The target was archaeal elongation factor 1-beta.

Target sequence: MGEFVALIDVVPEDIDVDFEDFVSKLKNVLPDNVVIEHYEIKPVAFGLKKARVRVRYPEEWGGTDRVEELLGQVEGIQGIEGIAFSKA

Starting nanobody, numbered sequentially along the chain: ELQLVESGGGLVQAGGSLTVSCAASGFTGRIERMGWSRQAPGKERELVAMISDMVLLKYADTVEGRFTISRDNAKNTLYLQMNSLKPEDTAMYYCVAASTRDTPPGKRFKVYWGQGTQVTVSG

Backbone model:
Amino acid sequence: MGEFVALIDVVPEDIDVDFEDFVSKLKNVLPDNVVIEHYEIKPVAFGLKKARVRVRYPEEWGGTDRVEELLGQVEGIQGIEGIAFSKA
Amino acid sequence: ELQLVESGGGLVQAGGSLTVSCAASGFTGRIERMGWSRQAPGKERELVAMISDMVLLKYADTVEGRFTISRDNAKNTLYLQMNSLKPEDTAMYYCVAASTRDTPPGKRFKVYWGQGTQVTVSG
């Protein structure tokens, strides 16, 4: 019943992304036991921005690799990187 | 790991021209975008010019019409031709690149910066 919370950076391909819509697409590829609790918009470079999402997921998954694989199913992503995770 | 080395900076008189270069090496992924940013003393970095894999070009309003970015894919080198230089163009010019690597668990997007080359325009 334990959970981890992770910070994962997701970089869309385009400039001028509607991040509410983008994060909604991220949520849609996740199973019920993996929840995006919060996100922040962060600058990157070249006018690009990223979503830093906070994700709660089952602790038996360990690091962030499985969550990253699921998020990578969304079209229009050029980068995904787990930043940190810890026991919730 | 991708390394970026700038060269060609120097002192030039206002109205003059200068070309700076950026050699990329140590590459292990796909370079999606390359560009030039500059930082004048006491100011924040600003994107000056950008080119993508698909030859999409963008320029800051302050340099459009005067600066030309180009890339030699065979030499893996980025250029910035600067014409009609003004004292306001005085800055450290940094090469910047974004690379995507298809490494499990997915794509890694990274931004790389060079050490910079100084351009000084005297009036």
């Amino acid at each position: 019943m334990g959970e981890f919370v992770a910070l994962i950076d997701v970089v869309p391909e385009d400039i001028d992304v509607d991040f509410e819509d983008f994060v909604s697409k991220l949520k849609n590829v996740l199973p019920d036991n993996v929840v995006i609790e919060h996100y922040e918009i962060k600058p990157v470079a070249f006018g690009l921005k990223k979503a830093r999402v906070r994700v709660r997921y089952p602790e038996e998954w360990g690091g962030t690799d499985r969550v990253e694989e699921l998020l990578g199913q969304v079209e229009g992503i050029q980068g995904i990187e787990g930043i940190a995770f810890s026991k919730a | 790991e991708l390394q970026l080395v700038e060269s060609g900076g120097g002192l030039v008189q206002a109205g003059g021209s200068l070309t700076v270069s950026c050699a990329a090496s140590g590459f292990t992924g796909r370079i999606e975008r390359m560009g030039w940013s500059r930082q004048a003393p006491g100011k924040e970095r600003e994107l000056v010019a950008m080119i993508s894999d698909m030859v999409l070009l963008k320029y800051a309003d302050t340099v459009e019409g005067r600066f030309t970015i180009s890339r030699d894919n065979a030499k893996n080198t980025l250029y910035l031709q600067m014409n009609s230089l003004k004292p306001e163009d005085t800055a450290m010019y940094y090469c910047v690149a974004a690379s995507t690597r298809d490494t499990p668990p997915g794509k890694r997007f990274k931004v790389y910066w060079g050490q910079g080359t100084q351009v000084t325009v005297s009036g």

Nothing was measured in the laboratory: both the structures and the effect of each replacement were computational predictions.

## Design 1: K107L

K107L exchanged a CDR3 lysine for leucine in the starting nanobody, which had no reliable placement on the target from which to read contacts. The variant underperformed the start in silico and was dropped. It could not be placed reliably either, leaving the decline unexplained.

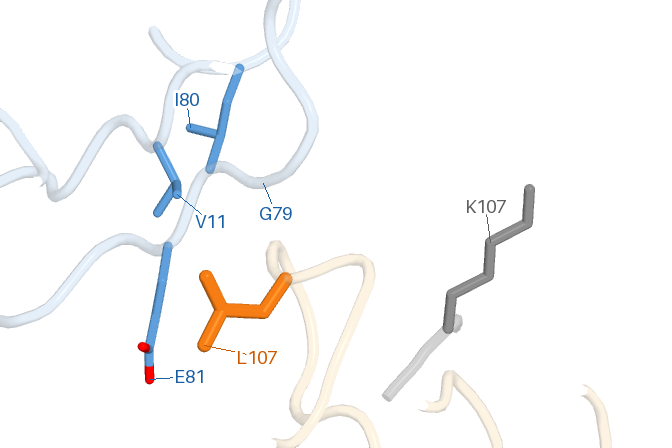
K107L near target V11, G79, I80 and E81, with the old binder laid onto the new pose (old side chain gray, new orange, target residues blue). Dashes in these pictures mark polar contacts in a single prediction; the description keeps to bonds found in a majority of the models.

## Design 2: A98L

A98L enlarged a CDR3 alanine of the starting nanobody, whose contacts were likewise unknown. The replacement was computed to be unfavorable and was not kept. The binding mode stayed uncertain, so no structural cause could be assigned.

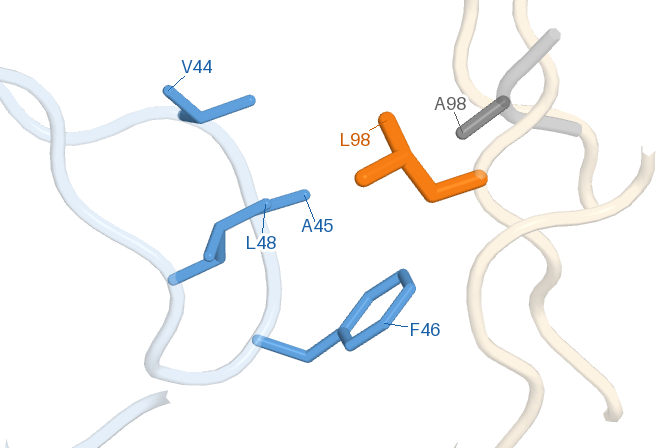
A98L beside target V44, A45, F46 and L48.

## Design 3: P105S and K107P

Together, P105S and K107P moved a proline two places along the starting CDR3, where neither old residue had defined contacts. This design far outperformed the start in silico and became the best design so far.

A well-defined complex emerged. Binder S105 lay against target D65 and hydrogen-bonded to E68, both helical residues, while binder P107 rested on target Q78 and shared a backbone-to-backbone hydrogen bond with strand residue I80. Proline restricts backbone rotation, so relocating it may have shaped the loop to meet that strand, although neither replacement could be credited alone.

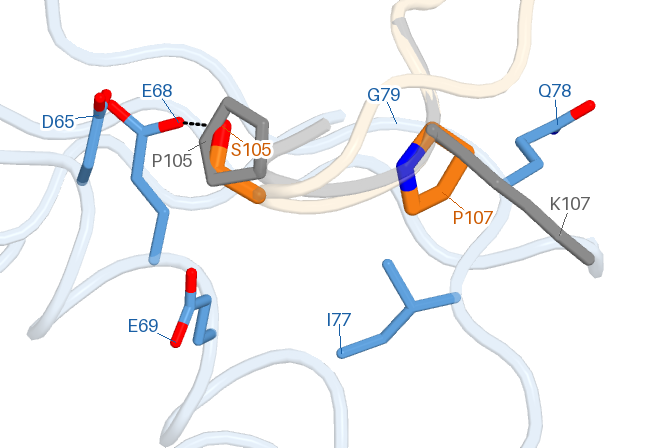
P105S and K107P with target D65, E68, E69, I77, Q78 and G79.

## Design 4: S52R

In CDR2, S52R put a long, cationic arginine in place of a serine that had no consistent target contact. It was expected to help and was carried forward. The arginine found no steady partner either, and binder R33 lost its packing with target L48, so the contacts did not account for the gain.

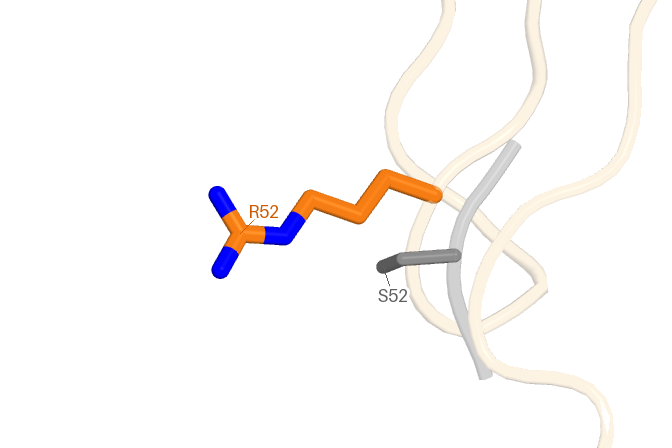
S52R, with no target residue close enough to be drawn.

## Design 5: F109H

F109H altered the CDR3 phenylalanine that sat among target V11, V44, L48 and Q78. Relative to design 4, it was computed to be highly unfavorable. The nanobody no longer had a dependable placement, probably because the smaller, polar histidine ring was a poor match for this largely aliphatic patch.

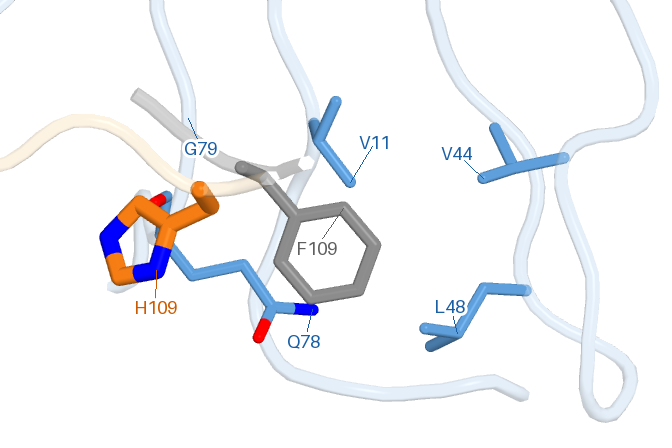
F109H laid onto the earlier pose, among target V11, V44, L48 and Q78.

## Design 6: R33E

R33E reversed the charge of a CDR1 arginine that leaned on target F46. The variant underperformed design 4 by a wide margin in silico, and its position on the target became uncertain. Glutamate offers less surface to an aromatic ring and may also have been repelled by nearby target E13.

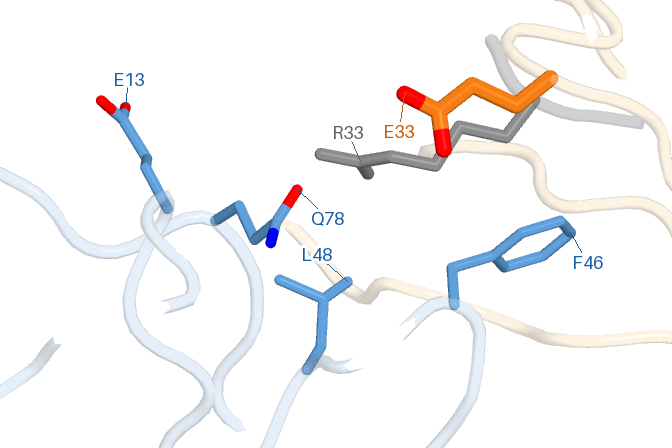
R33E laid onto the earlier pose, near target E13, F46, L48 and Q78.

## Design 7: V111I

V111I added one carbon to the CDR3 valine touching target A45. The change was expected to hurt, and design 4 was retained. Isoleucine reached target V44, A45 and F46, and binder R33 regained target L48, but binder F109 lost target V44. The extra bulk may have unsettled a more valuable neighboring contact.

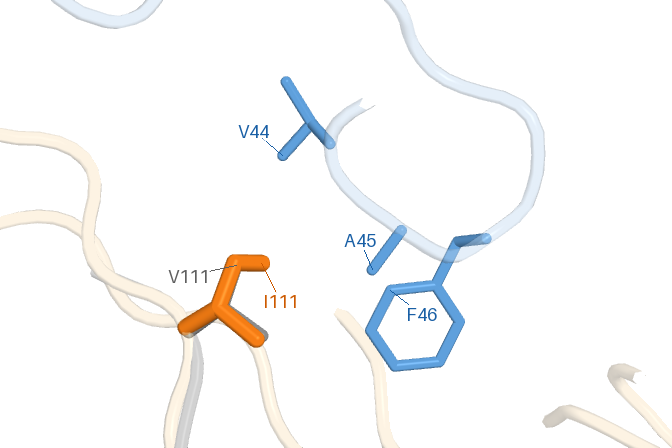
V111I against target V44, A45 and F46.

## Design 8: R33A and A98L

R33A and A98L shortened one side chain and enlarged another, both of which had contacted target F46. The pair was computed to be strongly unfavorable against design 4, and no trustworthy complex was obtained. Lost packing at binder position 33, crowding at 98, or both could have been responsible.

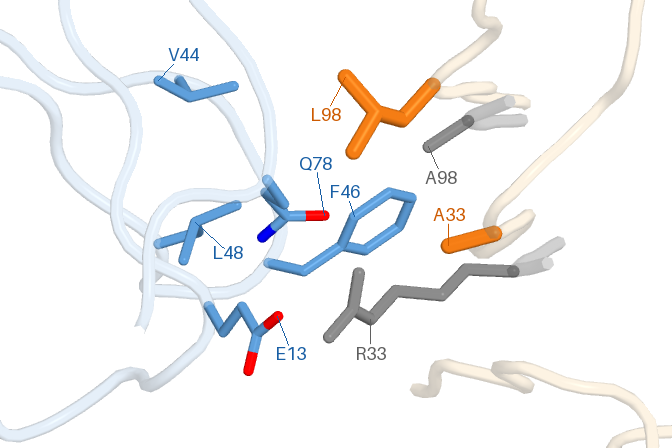
R33A and A98L with target E13, V44, F46, L48 and Q78.

## Design 9: R108H

R108H replaced a CDR3 arginine that formed a salt bridge with target E68, hydrogen-bonded to the I80 backbone and lay along E81. In silico, the variant underperformed design 4. Histidine only grazed those residues, although binder R33 picked up target L48. Being shorter and mostly neutral, it presumably lacked the reach and charge to engage this acidic site.

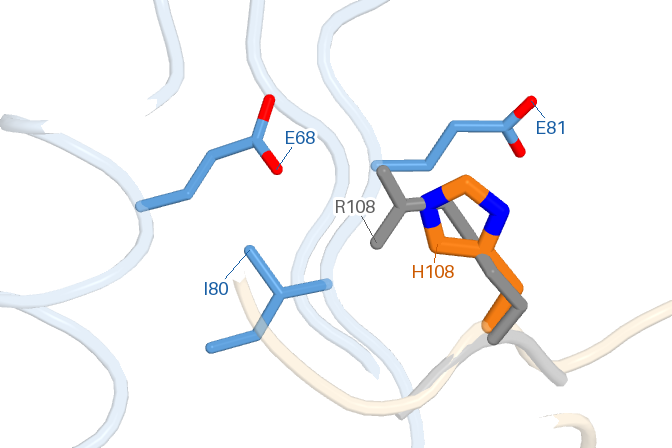
R108H facing target E68, I80 and E81.

## Design 10: R108N

R108N substituted a short amide for the same arginine, the partner of target E68, I80 and E81. This was expected to hurt greatly compared with design 4. Asparagine merely brushed target Q78, suggesting that hydrogen-bonding ability was of little use here without length and positive charge.

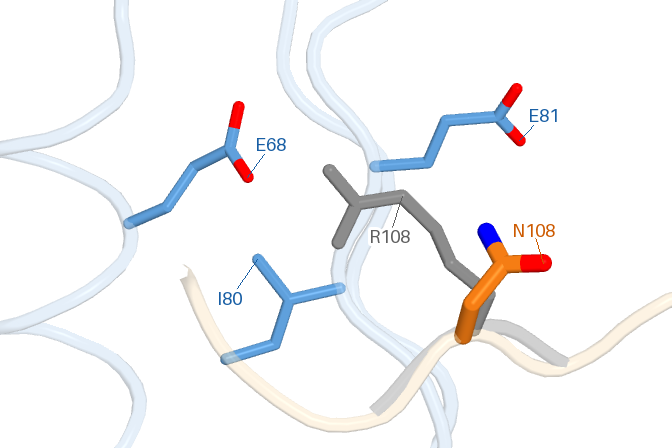
R108N shown with target E68, I80 and E81.

## Design 11: P107A

P107A removed the ring of the CDR3 proline that rested on target Q78 and paired with the I80 backbone. The computed effect was highly unfavorable relative to design 4. Alanine kept the backbone bond but lost the Q78 packing, while binder R33 gained contact with target L48 and a hydrogen bond to the E13 backbone. The ring's fit or rigidity therefore appeared to matter beyond the backbone bond.

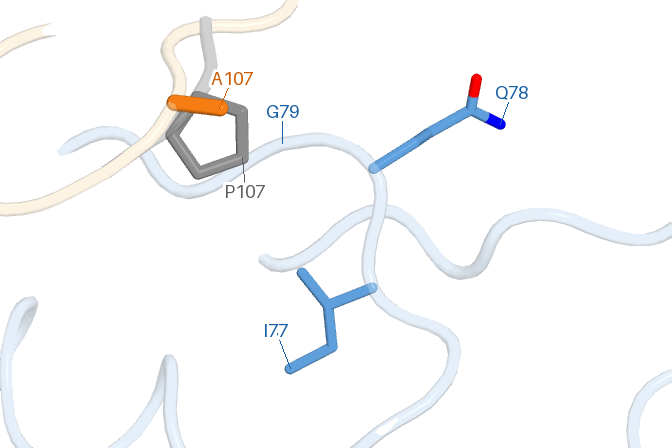
P107A alongside target I77, Q78 and G79.

## Design 12: P107I

P107I placed a branched hydrophobic residue where proline had met target Q78 and I80. It far underperformed design 4 in silico. The I80 backbone bond survived, but the Q78 packing vanished, and binder S105 parted from target D65 and E68.

New contacts of binder R33 with target E13 and L48, and a salt bridge from binder R52 to target D14, did not compensate. Hydrophobic bulk apparently could not reproduce the loop shape set by proline.

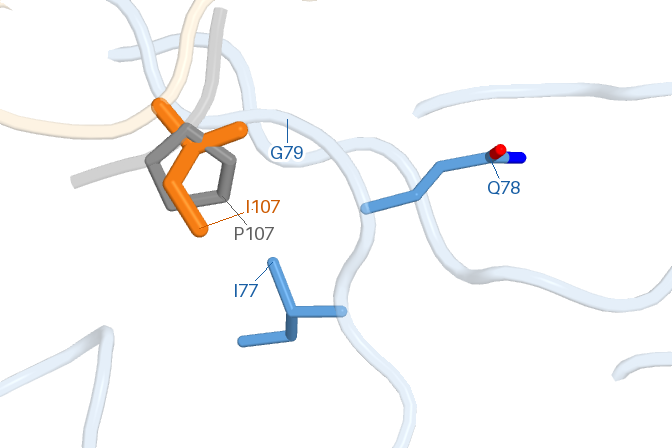
P107I next to target I77, Q78 and G79.

## Design 13: R108G

R108G deleted the side chain that engaged target E68, I80 and E81. It was computed to be very unfavorable, leaving design 4 as the best design so far. Glycine scarcely reached target Q78, and binder F109 lost target V44 while binder R33 gained target L48. Added loop flexibility may have compounded the loss of the salt bridge.

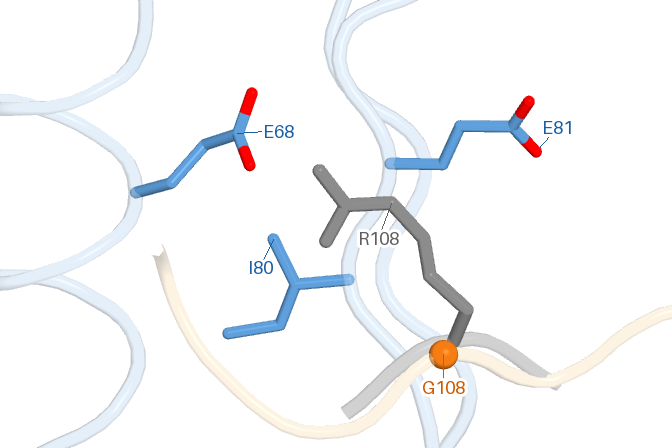
R108G opposite target E68, I80 and E81.

## Design 14: R33Y

R33Y introduced an aromatic ring where the CDR1 arginine had leaned on target F46. The variant outperformed design 4 in silico and became the best design so far.

Tyrosine packed against target F46, L48 and Q78 and hydrogen-bonded to Q78. Further hydrogen bonds appeared from binder R52 to the target E13 backbone and from binder T100 to the target Q78 backbone. A flat ring with a polar tip probably suited this boundary between hydrophobic and polar surface.

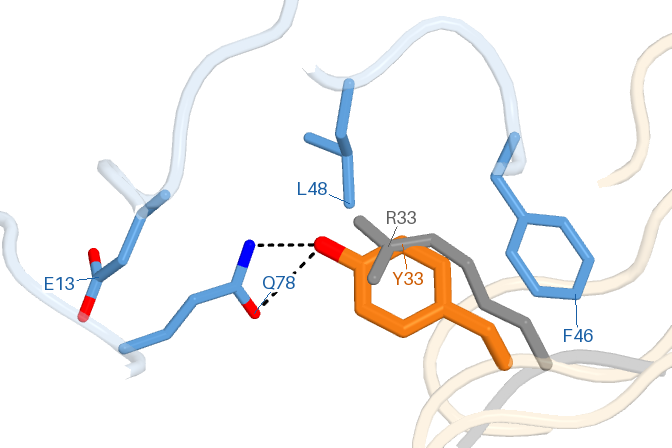
R33Y among target E13, F46, L48 and Q78.

## Design 15: S105G

S105G stripped the side chain from the CDR3 serine that touched target D65 and hydrogen-bonded to E68. Against design 14, it was expected to hurt. Glycine kept only a marginal contact with target E68, and binder Y33 lost its packing with target Q78. The serine thus seemed to help secure the loop against the helix.

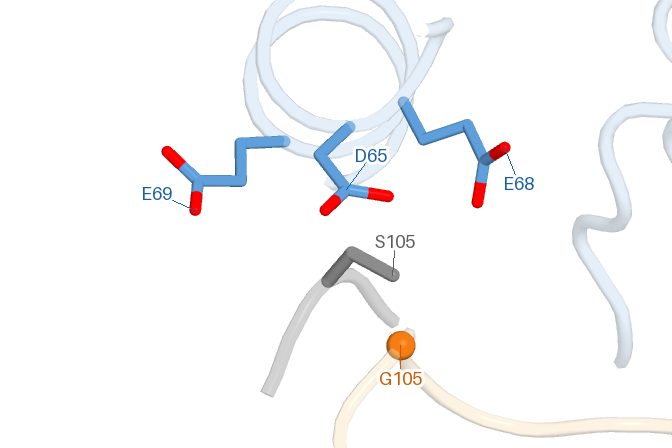
S105G beside target D65, E68 and E69.

## Design 16: M50F and R108Q

M50F changed a CDR2 methionine in contact with target F46, and R108Q changed the arginine serving target E68, I80 and E81. The combination underperformed design 14 in silico.

Binder F50 still met target F46, but the glutamine only skimmed target Q78 through E81, and binder Y33 and T100 lost their interactions with target Q78. The missing salt bridge was a plausible cause, given the other replacements at 108, though the effect of M50F could not be separated.

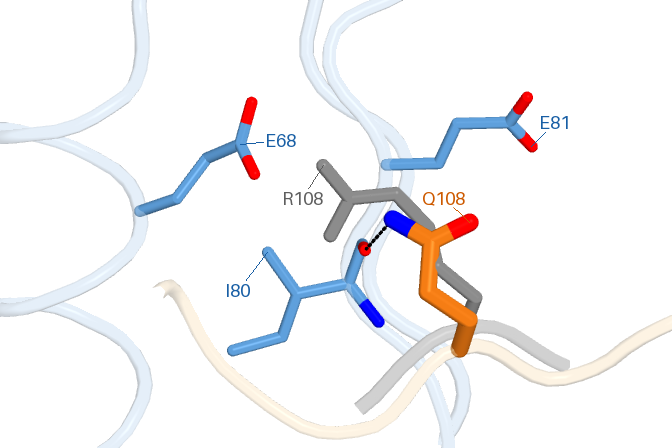
R108Q near target E68, I80 and E81.

## Design 17: P107R and F109Y

P107R replaced the proline adjoining target Q78 and I80, while F109Y added a hydroxyl to the ring lying on target V11, V44, L48 and Q78. Together they were expected to hurt severely relative to design 14. No reliable binding mode remained. A looser loop or a polar group in the hydrophobic patch might each have contributed.

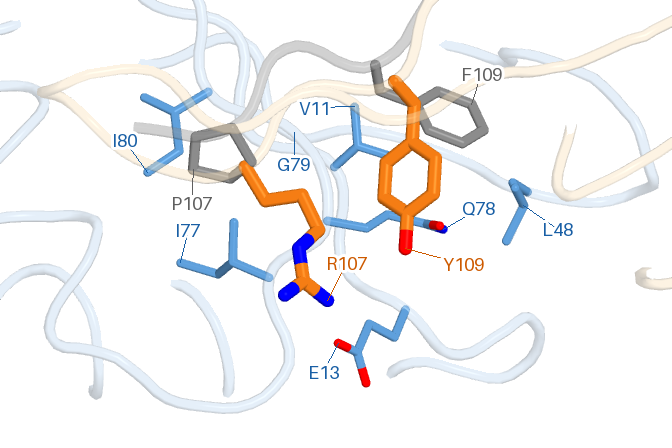
P107R and F109Y laid onto the earlier pose, near target V11, L48, Q78 and I80.

## Design 18: M34I

M34I swapped a CDR1 methionine, in only glancing contact with target F46, for isoleucine. The replacement was computed to be roughly neutral, and design 14 was kept. Isoleucine was equally peripheral, which may explain the tolerance, although binder T100 lost its hydrogen bond to the target Q78 backbone.

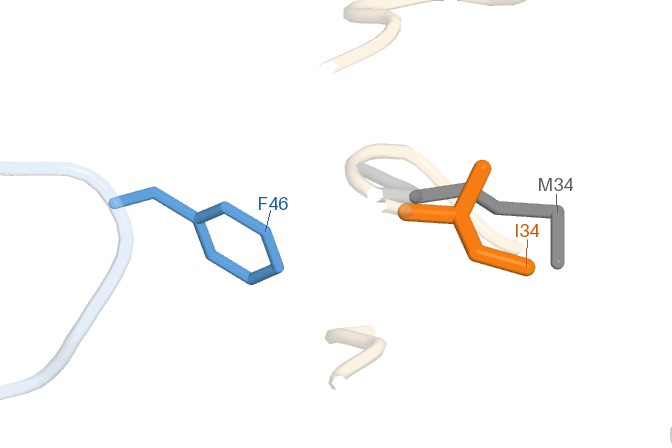
M34I near target F46.

## Design 19: A98H

A98H put an imidazole ring on the CDR3 alanine that abutted target F46. In silico, this design underperformed design 14 heavily and could not be placed with confidence. As with leucine at this position, the result was consistent with there being room for only a small side chain.

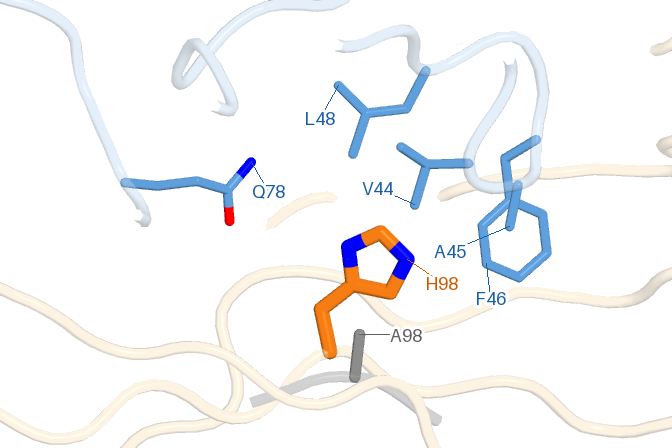
A98H with target V44, A45, F46, L48 and Q78.

## The final design

Design 14 was the best overall. Carrying R33Y, S52R, P105S and K107P, it far outperformed the start in silico and had a confidently predicted interface.

Final sequence: ELQLVESGGGLVQAGGSLTVSCAASGFTGRIEYMGWSRQAPGKERELVAMIRDMVLLKYADTVEGRFTISRDNAKNTLYLQMNSLKPEDTAMYYCVAASTRDTPSGPRFKVYWGQGTQVTVSG

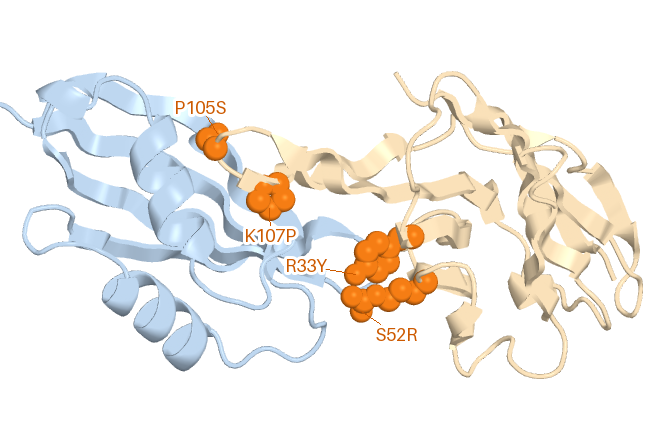
The final complex, with the target pale blue, the binder pale orange and the side chains that differ from the start as orange spheres.

The predictions favored a close fit around the target's hydrophobic surface. Target F46 was surrounded by binder Y33, M50, V96, A98 and framework L47, with tyrosine preferred at 33, where it also bonded to target Q78, and a small alanine at 98. Alongside, binder F109 supplied a nonpolar ring for target V11, V44 and L48, and binder V111 covered target A45.

On the polar side, they favored a CDR3 with a small hydrogen-bonding serine at 105, a rigid proline at 107 beside the target strand, and a long, cationic arginine at 108 to reach target E68. Arginine was also preferred at binder position 52, for unclear reasons.

The changes to avoid in the binder were extra bulk at 98 or 111, a negative charge at 33, histidine at 109, glycine at 105, and loss of P107 or R108. In these predictions, contacts gained elsewhere did not make up for disturbing that stretch of CDR3.